Student: The target is a bacterial putative signal transduction protein with CBS domains: MKVKDIMTTDVLMVGESATVADAIEFMKEKRVRSLIVDRHNDKDSYGIVTTSDIIFKTVGKKENLKSVKIGEIMTKPAISINSNSSIEDAVGMMADLKITHLPVIDKNQLVGIISNIDILYNL

The starting design is this minibinder: MRERRREILREALQIVAEYTGNDSEALMRAVENGDEARAWILAMFRHMLRRARRKRDRPVYRKIDRQFQRLMDALAEQ

Tutor: All structures and binding effects discussed here come from computer prediction, not from experiment.

Student: The binder's Tyr19, in helix 1, rests against the target's Met93. How does Y19E look for predicted binding?

Tutor: Unremarkable: it is about the same, so the change is not kept. Glu19 only grazes the target's Ser80, Asn82 and Met93, and the binder's Arg51 loses its salt bridge to the target's Asp89. The aromatic contact seems dispensable here.

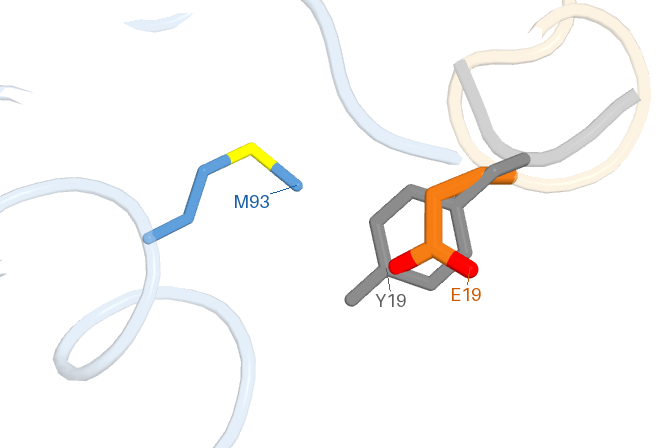
Y19E beside the target's Met93, with the old side chain gray, the new one orange and target residues blue. The close-ups each come from a single predicted structure, whose polar contacts are dashed; the text follows the consensus of the predictions, so the two can differ.

Student: The binder's Leu27, in helix 2, lies against the target's Pro77. Is L27A expected to keep, gain or lose binding?

Tutor: It is likely to keep it, and the parent sequence stands. Ala27 hardly reaches Pro77, but the binder's His47 and Arg50 add contacts with the target's Leu97 and Asp96 backbone, respectively, which may compensate.

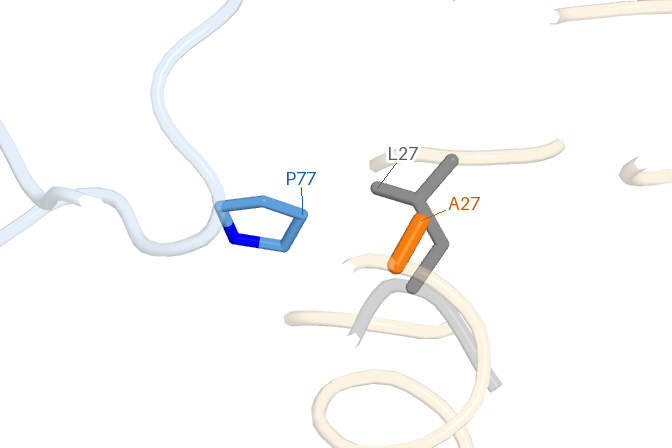
L27A and the target's Pro77.

Student: The binder's Ala37, in helix 3, has no lasting contact with the target. Following A37G, how does the design compare with the parent sequence?

Tutor: It is predicted to bind better and becomes the parent sequence. Gly37 has no lasting contact either, but the binder's Met44 now meets the target's Ile79, and His47 meets its Leu97. Glycine usually destabilizes a helix, but removing the methyl group may let this one settle closer.

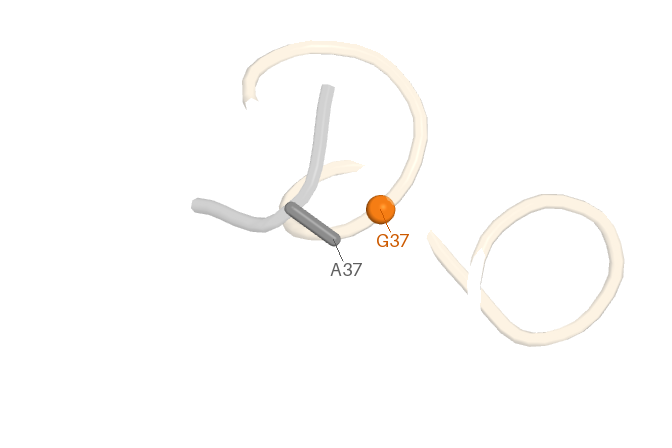
A37G, with no target residue near enough to be drawn.

Student: The binder's Arg50, in helix 3, lies against the target's Asp96. Would you class predicted binding after R50Y as increased, decreased or unchanged?

Tutor: Greatly decreased, so Arg50 stays. Tyr50 only brushes Asp96, and the binder's Arg54 loses its salt bridge to that residue. Despite some new packing elsewhere, a neutral ring is probably a poor replacement for a positive charge beside this carboxylate.

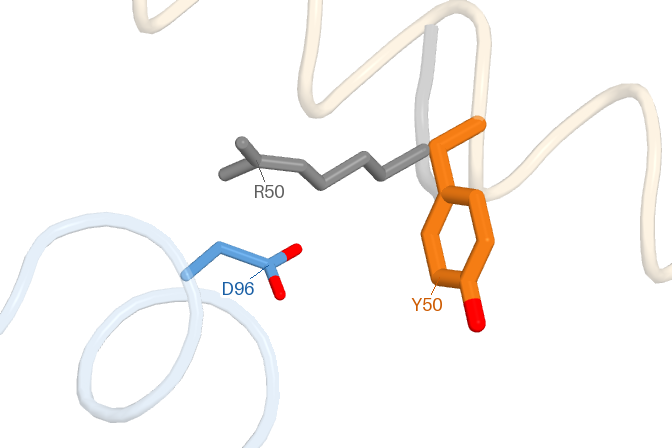
R50Y and the target's Asp96.

Student: The binder's loop residue Asn22 hydrogen-bonds to the target's Ser80, while its Arg51, in helix 3, packs and forms a salt bridge with the target's Asp89. Which way is N22Q/R51Y predicted to shift affinity?

Tutor: Downward, and the pair is dropped. Gln22 keeps the Ser80 bond, adds one to the target's Ala78 backbone and touches its Ile105. Tyr51 still lies against Asp89 but cannot form a salt bridge, and the binder's Lys55 loses its bridge there too. Lost charge pairing is a plausible cause, though neither change appears alone.

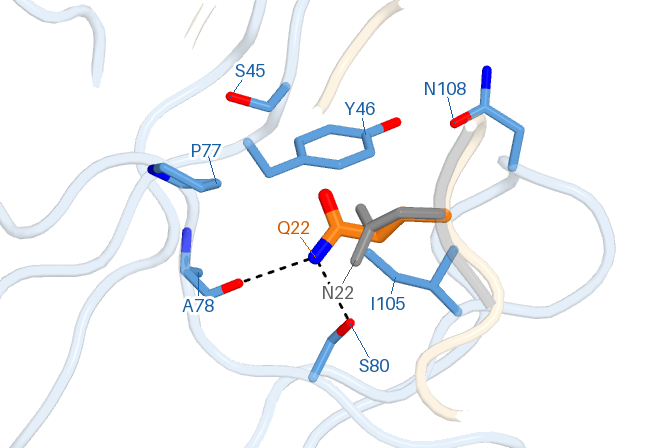
N22Q among target residues including Ala78, Ser80 and Ile105.

Student: The binder's Trp40, in helix 3, covers the target's Pro77 and Ile79 and hydrogen-bonds to the Pro77 backbone. Does W40R weaken binding in the model?

Tutor: No, it is predicted to strengthen it, and this becomes the parent sequence. Arg40 preserves those contacts and also reaches the target's Thr75. Elsewhere, the binder's Glu25 and Arg29 meet the target's Lys43. Arginine may suit this loop because its flexible stem packs while its tip donates hydrogen bonds.

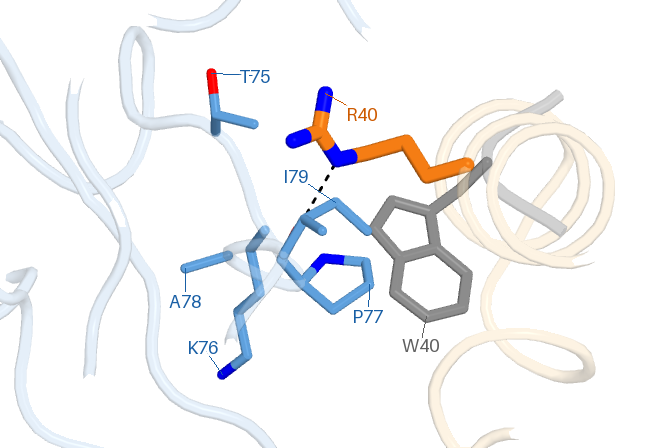
W40R along the target's Thr75, Pro77 and Ile79.

Student: The binder's Lys55, in helix 3, forms a salt bridge with the target's Asp89. How does K55R look?

Tutor: Predicted binding is essentially unchanged, so Lys55 remains. Arg55 keeps the charge but scarcely contacts Asp89, suggesting that this particular bridge contributes little.

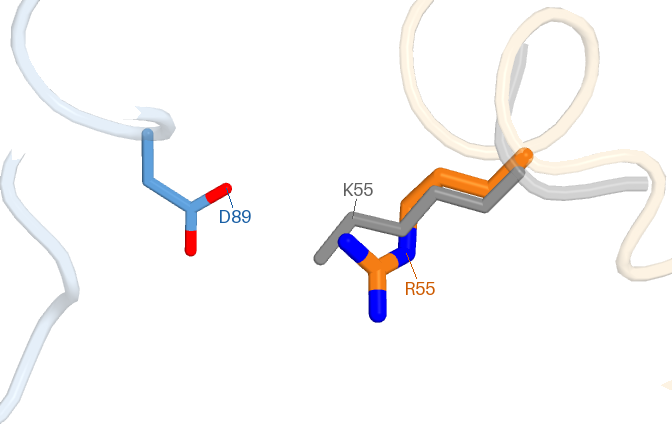
K55R and the target's Asp89.

Student: The binder's Thr20, in helix 1, sits against the target's Ser80 and hydrogen-bonds to it through its own backbone. Should we expect T20V to keep, gain or lose binding?

Tutor: It is likely to lose binding, and is set aside. Val20 retains both interactions, so the local contacts don't explain the decline. Farther away, the binder's Arg29 leaves the target's Lys43, and Lys55 loses its bridge to the target's Asp89.

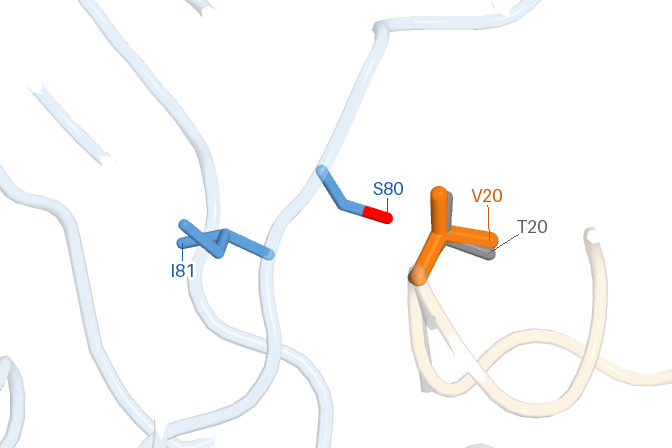
T20V near the target's Ser80 and Ile81.

Student: Starting again from Thr20 and its Ser80 contacts, how does T20M compare with the parent sequence?

Tutor: It is predicted to bind better and is carried forward. Met20 keeps the Ser80 interactions and extends to the target's Ile79, though the binder's Arg40 stops packing against Pro77. Valine and methionine both lack threonine's hydroxyl, so the advantage probably comes from reach: the longer chain finds a hydrophobic partner.

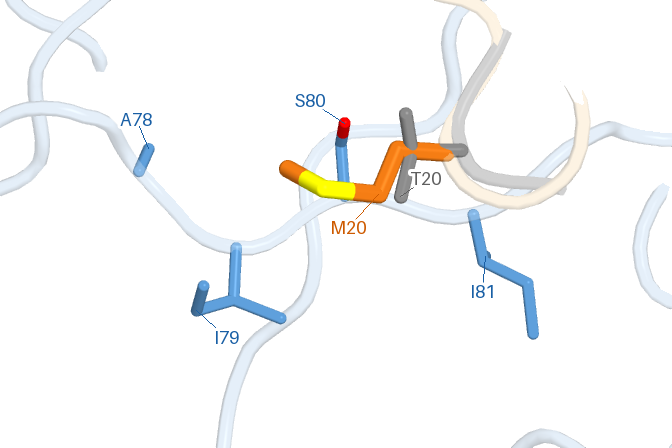
T20M near the target's Ile79 and Ser80.

Student: The binder's Glu36, in helix 3, just grazes the target's Met74. With E36W, is computed binding increased, decreased or unchanged?

Tutor: Sharply decreased, so Glu36 stays. Trp36 lies against the target's Pro77 and Ile79 and bonds to the Pro77 backbone. However, the binder's Asp23 loses its hold on the target's Asn108, and Glu25 leaves its Lys43. The bulky ring may shift the binder, gaining local contacts at the expense of others.

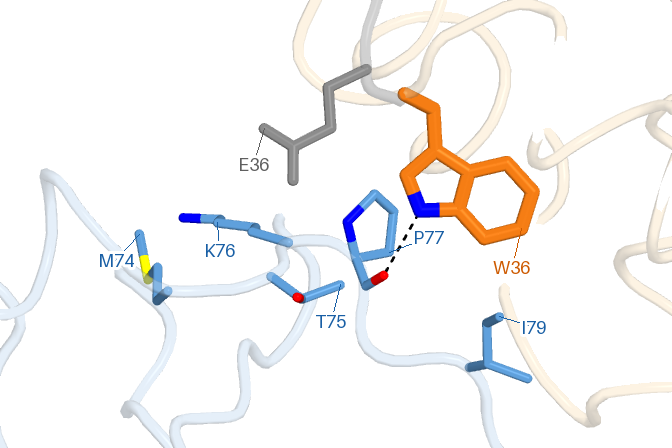
E36W beside the target's Met74, Pro77 and Ile79.

Student: The binder's Ala30, in helix 2, touches the target's Pro77. In which direction does A30F move predicted affinity?

Tutor: Neither, so the parent sequence stands. Phe30 spans the target's Lys76 and Pro77, while the binder's Ala26 and Arg29 lose contact with the target's Asp44 and Lys43, respectively. The gains and losses may cancel.

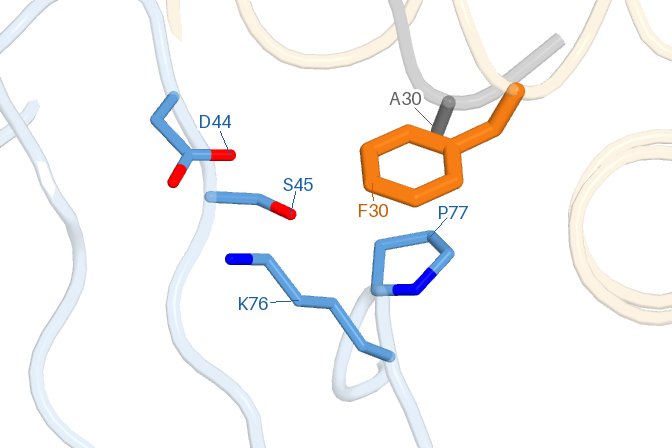
A30F with the target's Asp44, Ser45, Lys76 and Pro77.

Student: The binder's Ile41, in helix 3, makes only glancing contact with the target's Pro77. Is I41T expected to weaken binding?

Tutor: Yes, and it is not kept. Thr41 has no lasting target contact, although the binder's Arg40 returns to Pro77. So small a loss hardly explains the result. Perhaps the larger, nonpolar isoleucine supports the binder's own packing.

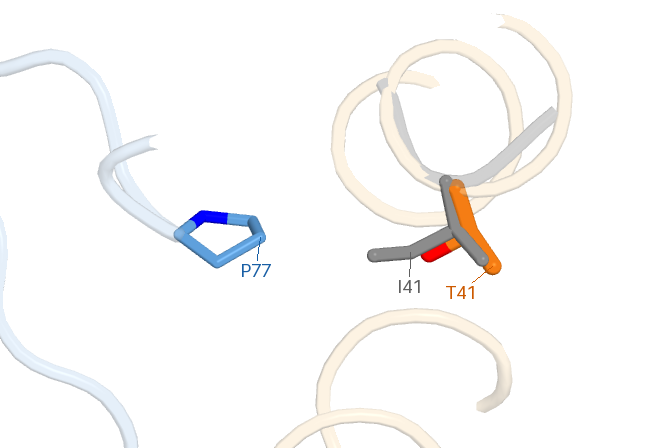
I41T and the target's Pro77.

Student: The binder's loop residue Asp23 touches the target's Asn108 and makes a backbone hydrogen bond to it. Its Arg40 lies against the target's Thr75 and Ile79 and bonds to the Pro77 backbone. How does D23N/R40W look?

Tutor: Poor: predicted binding deteriorates, and both changes are dropped. Asn23 still touches Asn108 but loses the hydrogen bond. Trp40 keeps the Ile79 contact and Pro77 bond, but trades packing against Thr75 for Pro77. The result fits the earlier preference for arginine at position 40, though either change could contribute.

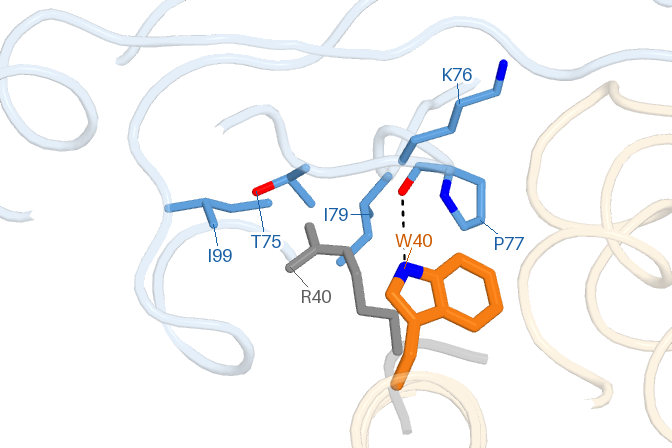
R40W near the target's Thr75, Pro77 and Ile79.

Student: The binder's Met44, in helix 3, contacts the target's Ile79 and Met93. Is M44P expected to keep, gain or lose binding?

Tutor: It is likely to lose binding, so Met44 stays. Pro44 touches Ile79 but no longer Met93. Proline also lacks the backbone hydrogen that a helix needs, so it may distort this stretch of the binding surface.

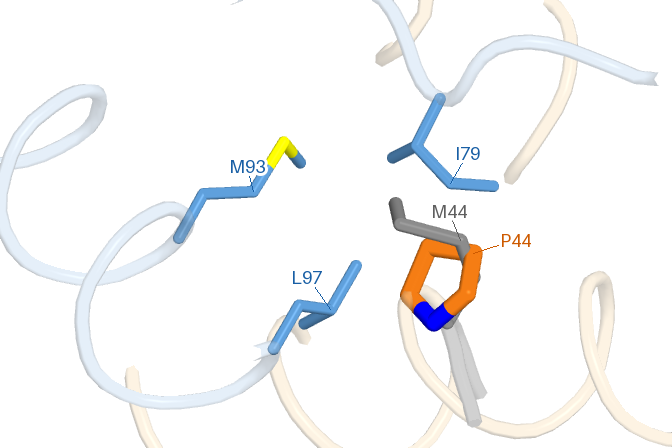
M44P facing the target's Ile79, Met93 and Leu97.

Student: The binder's Gly37 lightly brushes the target's Lys76 and Pro77. Following G37V, how does the design compare with the parent sequence?

Tutor: It is predicted to bind far worse, and glycine is retained. Val37 does press against Pro77, but the binder's Arg54 and Lys55 lose their salt bridges to the target's Asp96 and Asp89, respectively. With glycine ahead of both alanine and valine, a side chain here probably obstructs the helix's approach.

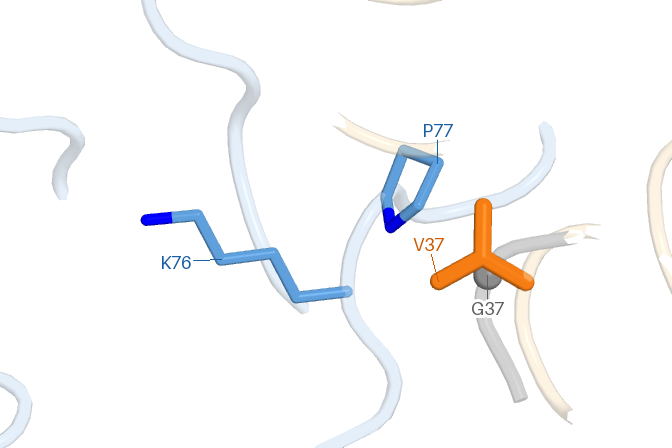
G37V beside the target's Lys76 and Pro77.

Student: The binder's Glu7, in helix 1, has no lasting target contact, and its Met44 touches the target's Ile79 and Met93. After E7R/M44V, is predicted binding increased, decreased or unchanged?

Tutor: Increased, and both changes enter the parent sequence. Arg7 makes no lasting contact, and Val44 keeps only Ile79. The binder's Gly21 gains a backbone hydrogen bond with the target's Lys107, while Ile41 and Ala43 meet the target's Pro77 and Leu97, respectively. The fit may be closer, but neither change can be credited alone. Since valine also gives up Met93, proline's problem more likely lies in the backbone.

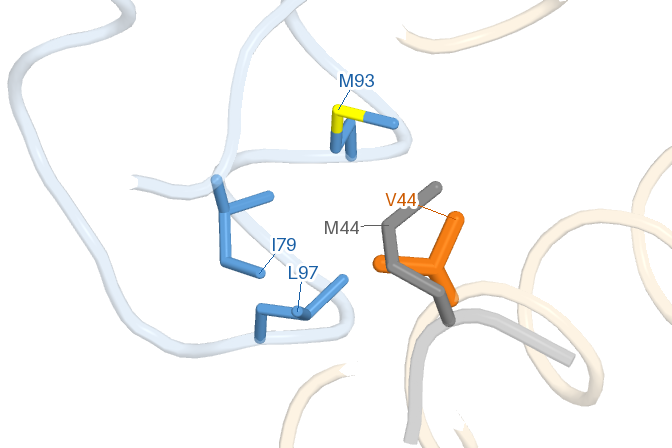
M44V facing the target's Ile79, Met93 and Leu97.

Student: The binder's Glu25, in helix 2, lies against the target's Lys43, and its Arg54, in helix 3, now only skims the target's Asp96. Which way should E25V/R54L shift predicted affinity?

Tutor: Neither way, so the pair is not adopted. Val25 still contacts Lys43, while Leu54 has no lasting target contact. Other contacts come and go, and neither original charge appears essential in this setting.

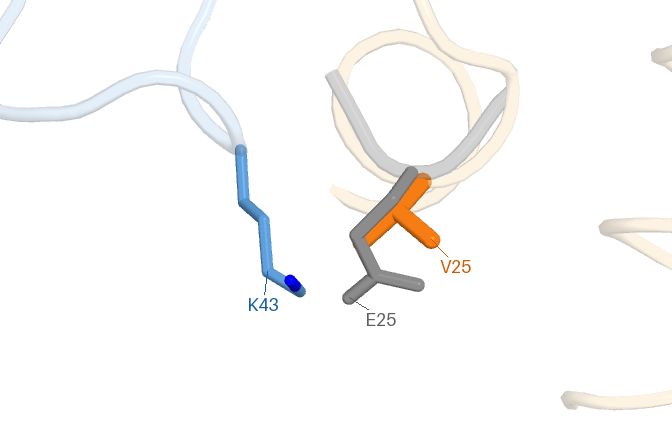
E25V and the target's Lys43.

Student: Which design is best overall?

Tutor: The one carrying E7R/T20M/A37G/W40R/M44V. It is predicted to bind far better than the starting design, with a confidently modelled interface.

Its sequence is: MRERRRRILREALQIVAEYMGNDSEALMRAVENGDEGRARILAVFRHMLRRARRKRDRPVYRKIDRQFQRLMDALAEQ

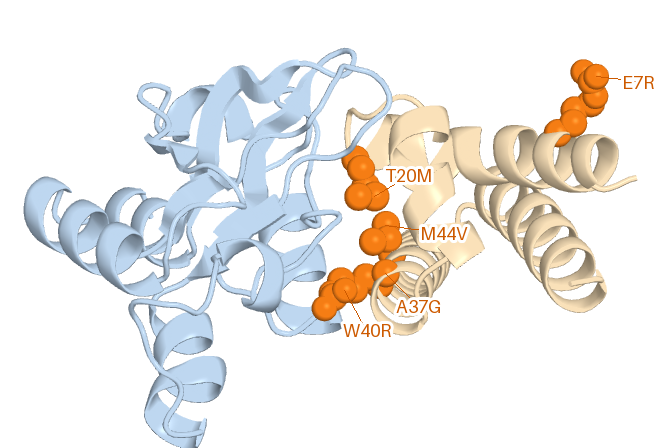
The final complex, with the target pale blue, the binder pale orange and side chains that differ from the start as orange spheres.

Student: What does this target want from a binder?

Tutor: The predictions favor close packing around the target's Thr75, Pro77 and Ile79. On the binder, that means a long hydrophobic side chain such as methionine at position 20, arginine at 40, isoleucine at 41, a nonpolar residue that preserves the helix at 44, and glycine at 37. Binder residues 19 to 23 add hydrogen bonds, mostly through their backbone, to the target's Ser80, Asn82, Lys107 and Asn108.

Along the target's helix, the binder's His47 lies against Gly92, Met93, Asp96 and Leu97, though no trial changes it. The predictions favor positive charge facing the acidic residues there: the binder's Arg50 opposite Asp96 and, less certainly, Arg51 opposite Asp89. Binder positions 19, 25, 27, 30, 54 and 55 tolerate the substitutions tried.

The choices to avoid are a bulky ring at 36, valine at 20 or 37, threonine at 41, proline at 44 and tyrosine at 50. An added contact seems to help only when the rest of the interface stays seated.